User: What is the target, and where is its binding site?

Advisor: It is a YheU family protein from a Gammaproteobacteria bacterium. The site spans helices, strands and loops, mixing hydrophobic side chains with polar groups.

User: Here is the target: MSEKNTDTPPNNLIIPYTSLSDLALTGIIDEYISRDSSFQDGTLQVKRERVLQGLKNNDLLINYSVREQSTNIRTRLEMSEHL

And the starting design, a 94-residue helical minibinder: SDPPLSPRDRRRIETAIVALEIQFLSVVRRRLGANSSESVRLRRRIRRAFPTLRDGFRRSGRRSEFRRAVRRFLKDLPPGLPEAFARIVRRHLN

Here is the predicted structure of the unmutated complex.
């Protein structure tokens, strides 16, 4: 009769990078680069390639926050951590 | 009407709905520019509509209901955009 947990919508969704156009993907990548100070050196083109390679290797994931209606890139380790 | 979707297929479609929103916003930015008032208003309108569309799918669990709602939304868009968006919808929801 009652259905628990199925009535609670997930707040985060993982979006496959292959489902996005190059235009949309580049925008998400550029936003990530602008926010992440770990990219200390290199041209924007080099940084984009590093992020794209991480997405291809599944080291990086695109997360969509339902509440914020925003995308962000997270490491696989961050997505598996509990805080 | 179509049959109910499995839980895995429902989650796949929910993810596709988010991908549609992201791509609609990107197309608007490309075609109308990032800073034009028309672009800003239309992107805001897309962002307001998609939670309702997604919540409607979560309640119904039916692809046909979602397709109908998206078609209604597309009718109100400026000329030229419905064709681009219809192509994106077909790719993600067929």
């Amino acid at each position: 009769m009652s259905e628990k947990n199925t009535d609670t919508p997930p707040n985060n969704l993982i979006i496959p990078y292959t489902s996005l156009s190059d235009l949309a993907l580049t925008g998400i990548i550029d936003e990530y680069i602008s926010r992440d100070s770990s990219f200390q050196d290199g041209t924007l083109q080099v940084k984009r390639e590093r992020v794209l390679q991480g997405l291809k290797n599944n080291d990086l994931l695109i997360n969509y926050s339902v509440r914020e209606q925003s995308t962000n890139i997270r490491t696989r380790l961050e997505m598996s951590e509990h805080l | 009407s179509d049959p109910p979707l499995s839980p895995r297929d429902r989650r796949r479609i929910e993810t596709a709905i988010v991908a549609l929103e992201i791509q609609f916003l990107s197309v608007v930015r490309r075609r109308l520019g990032a800073n034009s008032s028309e672009s800003v208003r239309l992107r805001r309108r897309i962002r307001r509509a998609f939670p309702t569309l997604r919540d409607g799918f979560r309640r119904s669990g039916r692809r046909s209901e979602f397709r109908r709602a998206v078609r209604r939304f597309l009718k109100d868009l400026p000329p030229g955009l419905p064709e681009a968006f219809a192509r994106i919808v077909r790719r993600h929801l067929n």

How are swaps in the binder judged?

Advisor: Each variant is compared with the working design, the best so far. All structures and binding outcomes here are predicted, not measured.

User: How would T15G + R47I change engagement with the target?

Advisor: Predicted engagement weakens sharply, and no reliable pose emerges. Binder T15, in helix 1, only grazes the target, while R47, in helix 2, makes a backbone hydrogen bond with target Q69. Glycine may destabilize the helix, but either swap could be responsible.

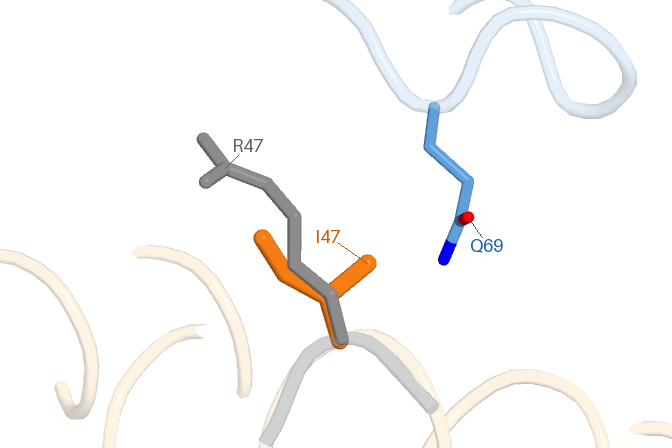
R47I is overlaid on the earlier pose near target Q69, with the old side chain gray, the new orange and the target blue. Dashes in these pictures mark polar contacts in a single prediction; a bond that most other predictions lack is treated as absent in the text.

User: State how E21Q + S26F alters the interaction.

Advisor: The predicted interaction is enhanced, and this becomes the working design. In helix 1, serine 26 touches only target A24, whereas phenylalanine covers L23, A24, G27 and I28. Glutamine 21 keeps the hydrogen bond to target Y64 but loses the one to Q69. The ring plausibly fills the space over glycine, though neither swap is tested alone.

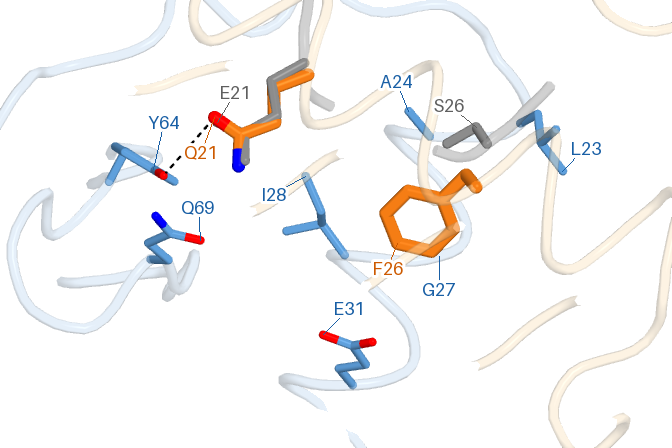
S26F and E21Q appear with target L23, A24, G27, I28, Y64 and Q69.

User: Does A19H + F26T reduce binding?

Advisor: Yes, predicted binding drops steeply, with no dependable pose. Threonine is too short to replace the ring's hydrophobic coverage. Histidine may also crowd helix 1, where binder A19 skims target I15, S19 and L20.

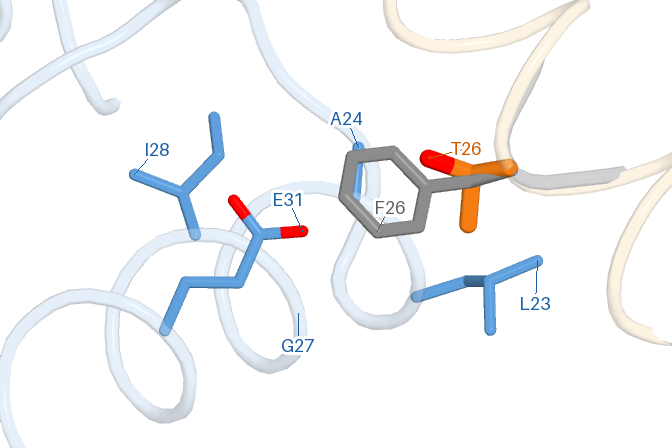
F26T is overlaid on the earlier pose beside target L23, A24, G27 and I28.

User: With F26S + R58V, would binding stay the same?

Advisor: No, it is predicted to decrease. Serine reaches target L23 and A24 but gives up G27 and I28. In helix 2, valine loses arginine's contact with target P9. Both losses of packing may contribute.

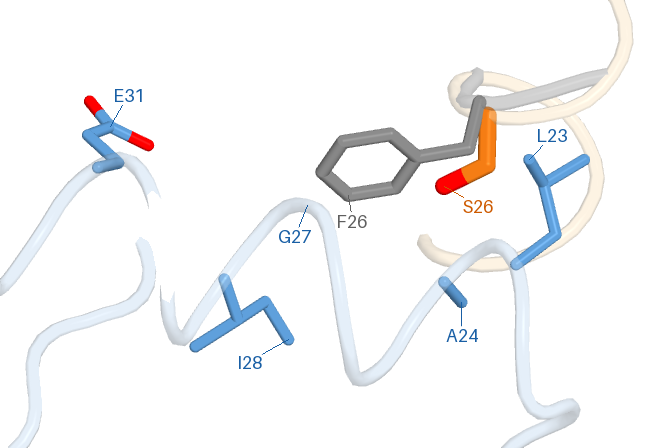
F26S is shown with target L23, A24, G27 and I28.

User: How would R30F change engagement?

Advisor: Modelled engagement is essentially unchanged, so the swap is not kept. Both side chains rest against target L23 from helix 1, suggesting that arginine's hydrocarbon stem already does what the ring can.

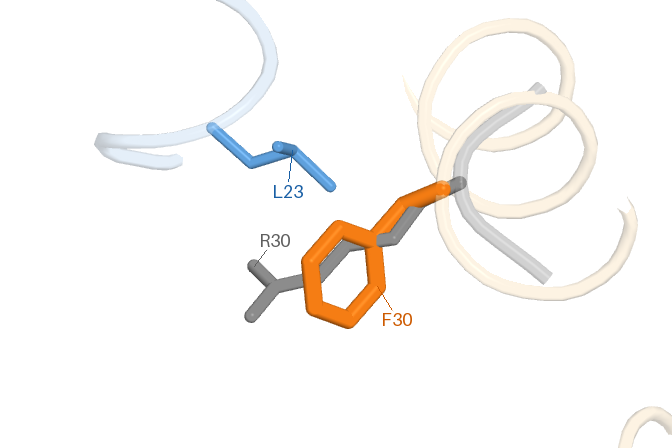
R30F is shown beside target L23.

User: What does V18L do to the interaction?

Advisor: The predicted interaction is greatly diminished. Valine, in helix 1, lies against target I15 and Y64, and leucine adds L13. However, binder T15 loses target I15, and Q21 loses its hydrogen bond to Y64. The longer side chain probably pushes its neighbors off the surface.

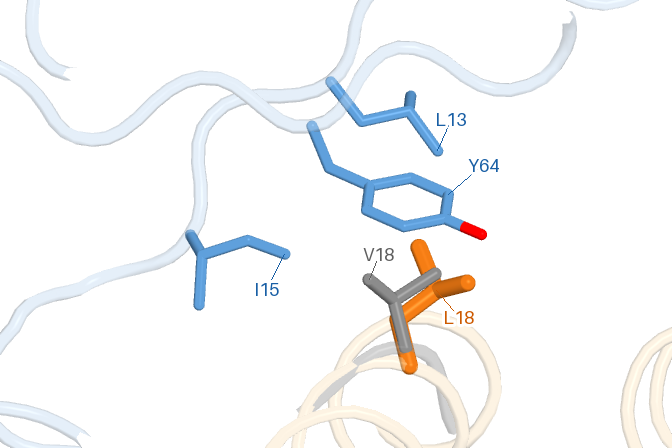
V18L appears with target L13, I15 and Y64.

User: Does Q23R reduce binding?

Advisor: Yes, the prediction is weaker, with a different pose. Binder Q23, in helix 1, touches target L20 and hydrogen-bonds to the S21 backbone. Arginine ends up by P9, L13 and V66 instead, perhaps because it is too long for that bonding geometry.

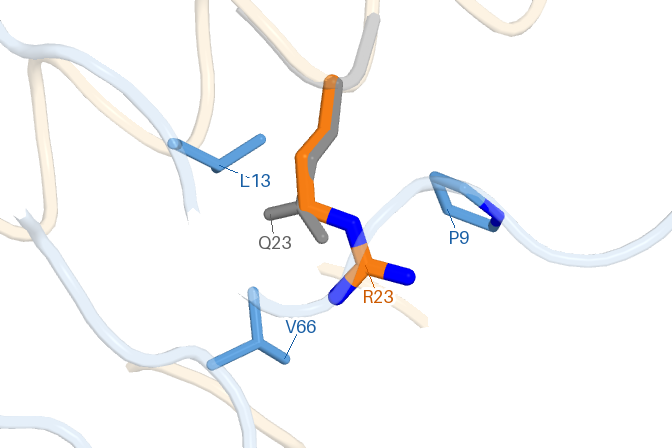
Q23R appears near target P9, L13 and V66, with the old binder laid onto the new pose.

User: If R29Q + R30Y + R91I were the only difference, would binding hold?

Advisor: No, it is expected to fall greatly, and the pose shifts. Neutral glutamine removes helix 1's salt bridge to target E31. Tyrosine 30 still meets target L23, but binder F26 no longer does, and position 91, in helix 4, loses its faint contact. The missing charge pair is a plausible but unproven cause.

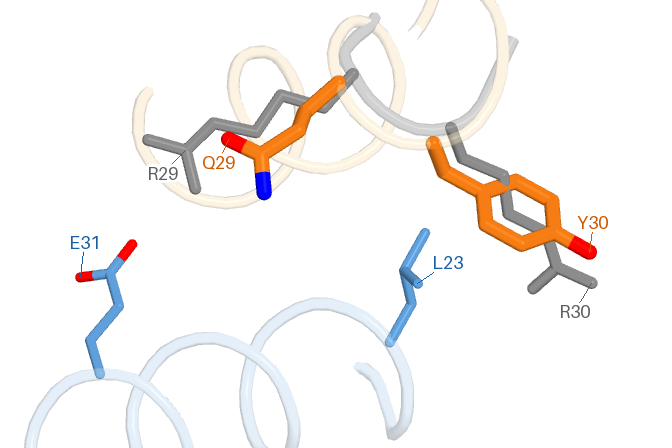
R30Y and R29Q are shown with target L23 and E31.

User: How would I22M + F26M affect engagement?

Advisor: Predicted engagement is much weaker, and the binder docks differently. In helix 1, position 22 moves from target T71 to I14, and position 26 leaves its helical patch for P10. Flexible methionines may lack the shape that holds the original arrangement.

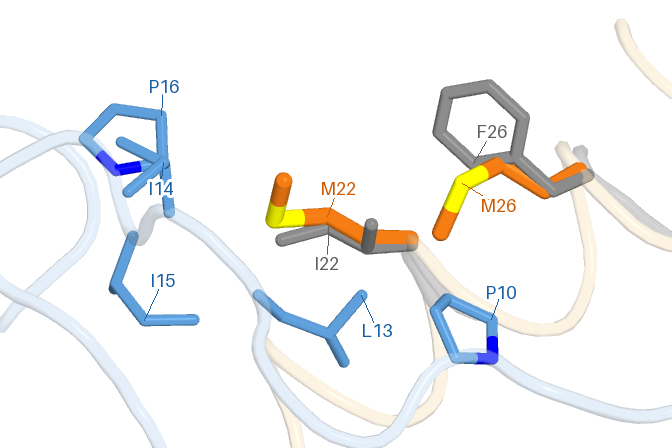
F26M and I22M appear near target P10 and I14, with the old binder laid onto the new pose.

User: State how V18A alters the interaction.

Advisor: It is enhanced in the prediction, making this the working design. Alanine gives up target I15 but keeps Y64. Binder Q21 regains a hydrogen bond to target Q69, which P51 now touches too. Given the leucine result, a small side chain seems to let the helix settle better.

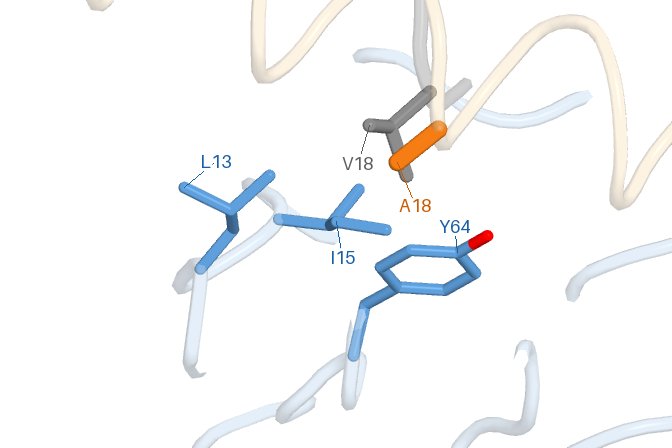
V18A appears with target L13, I15 and Y64.

User: Does R11H + P51R reduce binding?

Advisor: No, predicted binding holds, and the working design stays. Histidine, in helix 1, brushes target L13, where arginine has no steady contact. In helix 2, arginine 51 trades proline's packing against target Q69 for a hydrogen bond, apparently an even exchange.

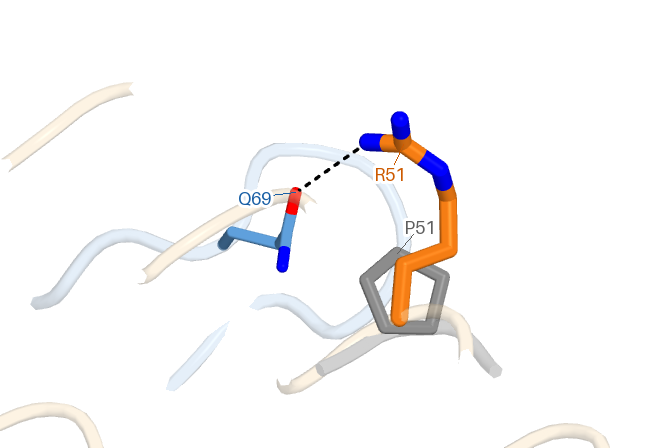
P51R is shown beside target Q69.

User: With R11H alone, would binding remain the same?

Advisor: Yes, it is predicted to stay about level, and the swap is left out. The glancing contact with target L13 seems to add little. This also suggests that P51R is roughly neutral in the preceding pair.

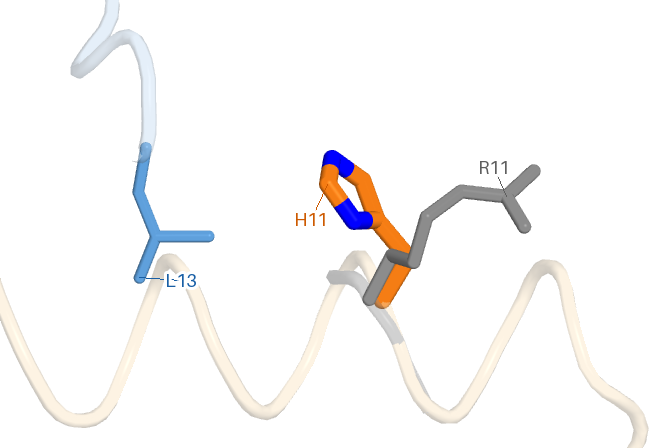
R11H is shown beside target L13.

User: How would T15V change engagement?

Advisor: It weakens modelled engagement and changes the pose. Binder T15 sits against target I15, whereas valine lands on L20, Y64 and T71. The two are similar in size, so replacing the hydroxyl with a methyl may favor a competing hydrophobic contact.

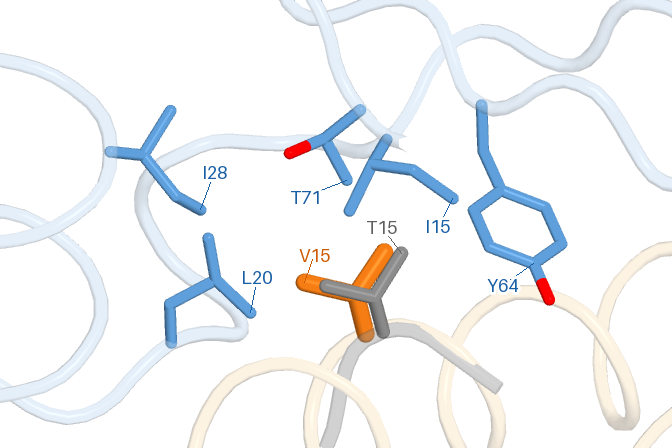
T15V appears near target I15, L20, Y64 and T71, with the old binder laid onto the new pose.

User: What does I13V do to the interaction?

Advisor: The computed interaction is about the same, so nothing carries forward. Neither residue at this helix 1 position steadily touches the target, which probably makes one methyl group dispensable.

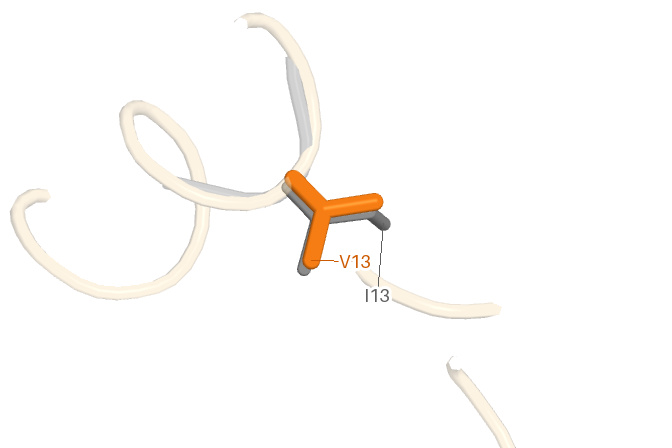
I13V is shown with no target residue close enough to draw.

User: Does A16K + V40I + R71Q reduce binding?

Advisor: No, predicted binding increases, and all three join the working design. These positions, in helices 1, 2 and 3, have no steady target contact before or after. Binder R91 gains hydrogen bonds to the backbone of target T18 and L20. The effect looks indirect, and the contacts do not reveal which swap causes it.

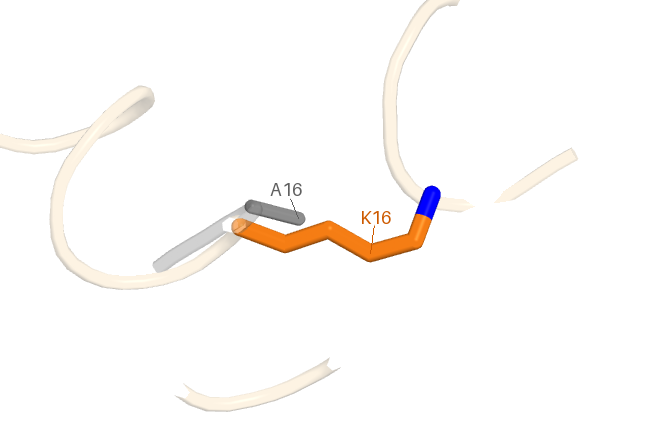
A16K is shown with no target residue close enough to draw.

User: With R11K + R30Y + P51R, would binding stay the same?

Advisor: No, it is expected to decrease. Lysine loses a slight touch on target L13, tyrosine keeps L23, and arginine 51 adds a hydrogen bond to Q69. Binder R91 loses its bond to target L20, but other contacts form, so the decline has no clear explanation.

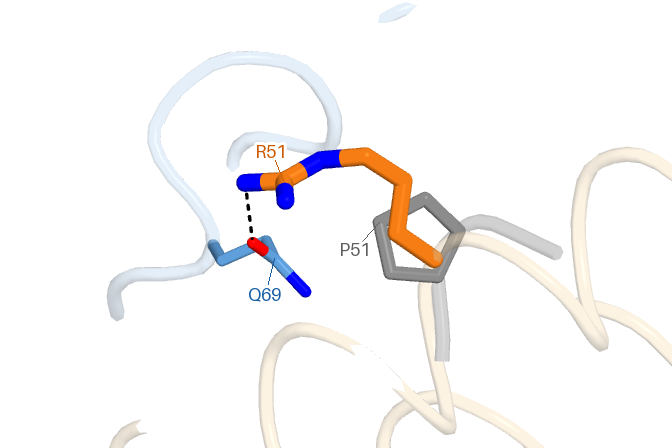
P51R appears with target Q69.

User: How would A18Y + Q23I + R29V change engagement?

Advisor: Predicted engagement falls sharply, in a different pose. Tyrosine 18 leaves target Y64 for I15, P16 and S19. Isoleucine 23 cannot make glutamine's hydrogen bond to target S21 and moves to P9 and L13. Valine 29 forfeits the salt bridge to target E31. Crowding and lost polar contacts could both matter.

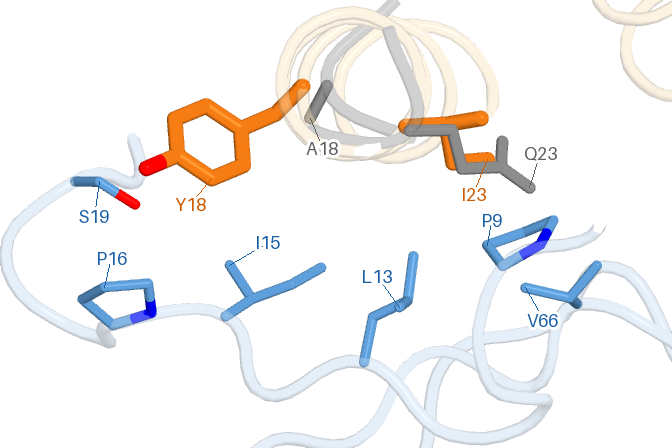
Q23I and A18Y appear near target P9, L13, I15, P16 and S19, with the old binder laid onto the new pose.

User: State how R11F alters the interaction.

Advisor: The modelled interaction is greatly diminished, and the binder reorients. Arginine only grazes target L13, but phenylalanine settles on A24, G27, I28 and E31, largely the patch that binder F26 occupies in the working design. A second exposed phenylalanine seems to compete for it.

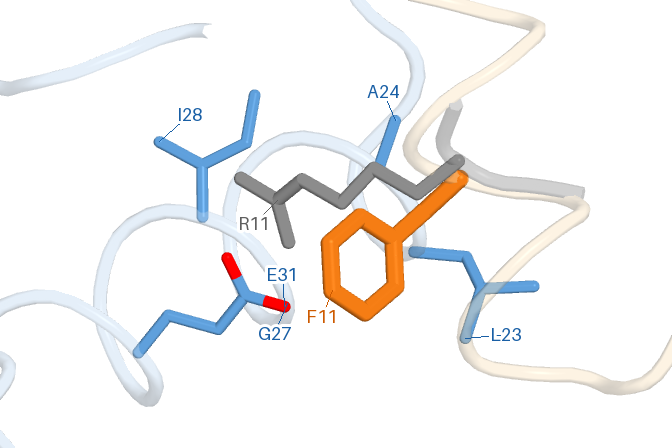
R11F appears near target A24, G27, I28 and E31, with the old binder laid onto the new pose.

User: Does F26L + R54V reduce binding?

Advisor: Yes, predicted binding drops greatly, leaving no trustworthy pose. Leucine lacks the ring's broad face, and valine may be too short to reach target V66 from helix 2 as arginine does. Their effects cannot be separated.

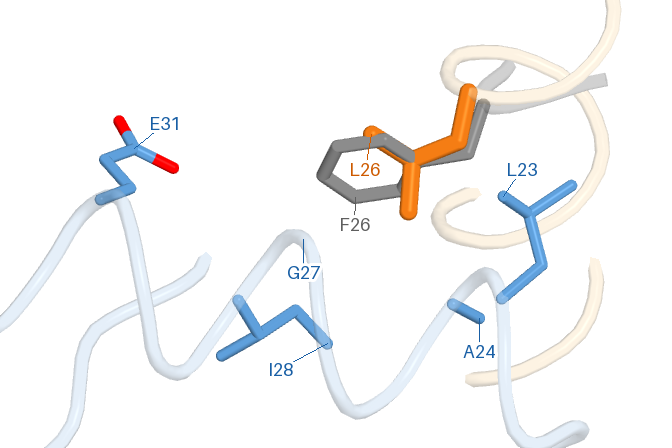
F26L is shown with target L23, A24, G27 and I28.

User: Which design is best overall?

Advisor: The one carrying A16K + V18A + E21Q + S26F + V40I + R71Q, predicted to bind far better than the start, with a confident interface.

Its sequence is: SDPPLSPRDRRRIETKIAALQIQFLFVVRRRLGANSSESIRLRRRIRRAFPTLRDGFRRSGRRSEFRRAVQRFLKDLPPGLPEAFARIVRRHLN

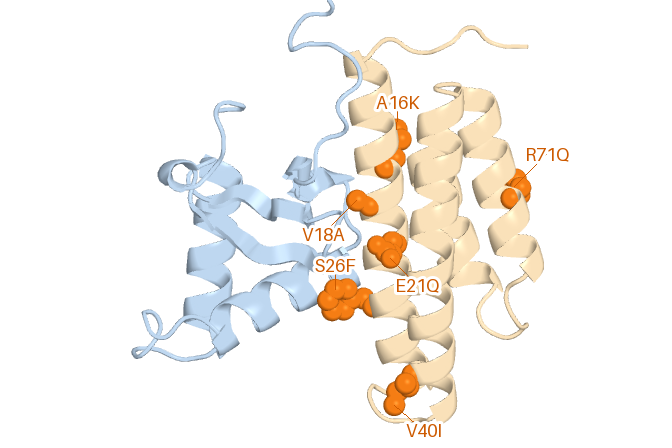
The final complex shows the target in pale blue, the binder in pale orange and the changed side chains as orange spheres.

User: What does this target want from a binder?

Advisor: The predictions favor a helix with phenylalanine at 26 over target L23, A24, G27 and I28, and a small alanine at 18 against Y64. Every variant replacing that phenylalanine fares worse, though each includes another swap. Binder T15 and I22 add packing.

Polar contacts surround this core. Binder Q21 bonds to target Y64 and Q69, Q23 to the S21 backbone, and R29 pairs with E31. Binder R91 and H92 bond to the target backbone from T18 to L20, while helix 2 reaches target Q69, V66 and P9 through R47, R54 and R58.

Binder positions 13, 30 and 51 tolerate some change. The predictions disfavor bulk at 18, arginine at 23, and valine at 15 or phenylalanine at 11, hydrophobic swaps that appear to draw the binder into other poses.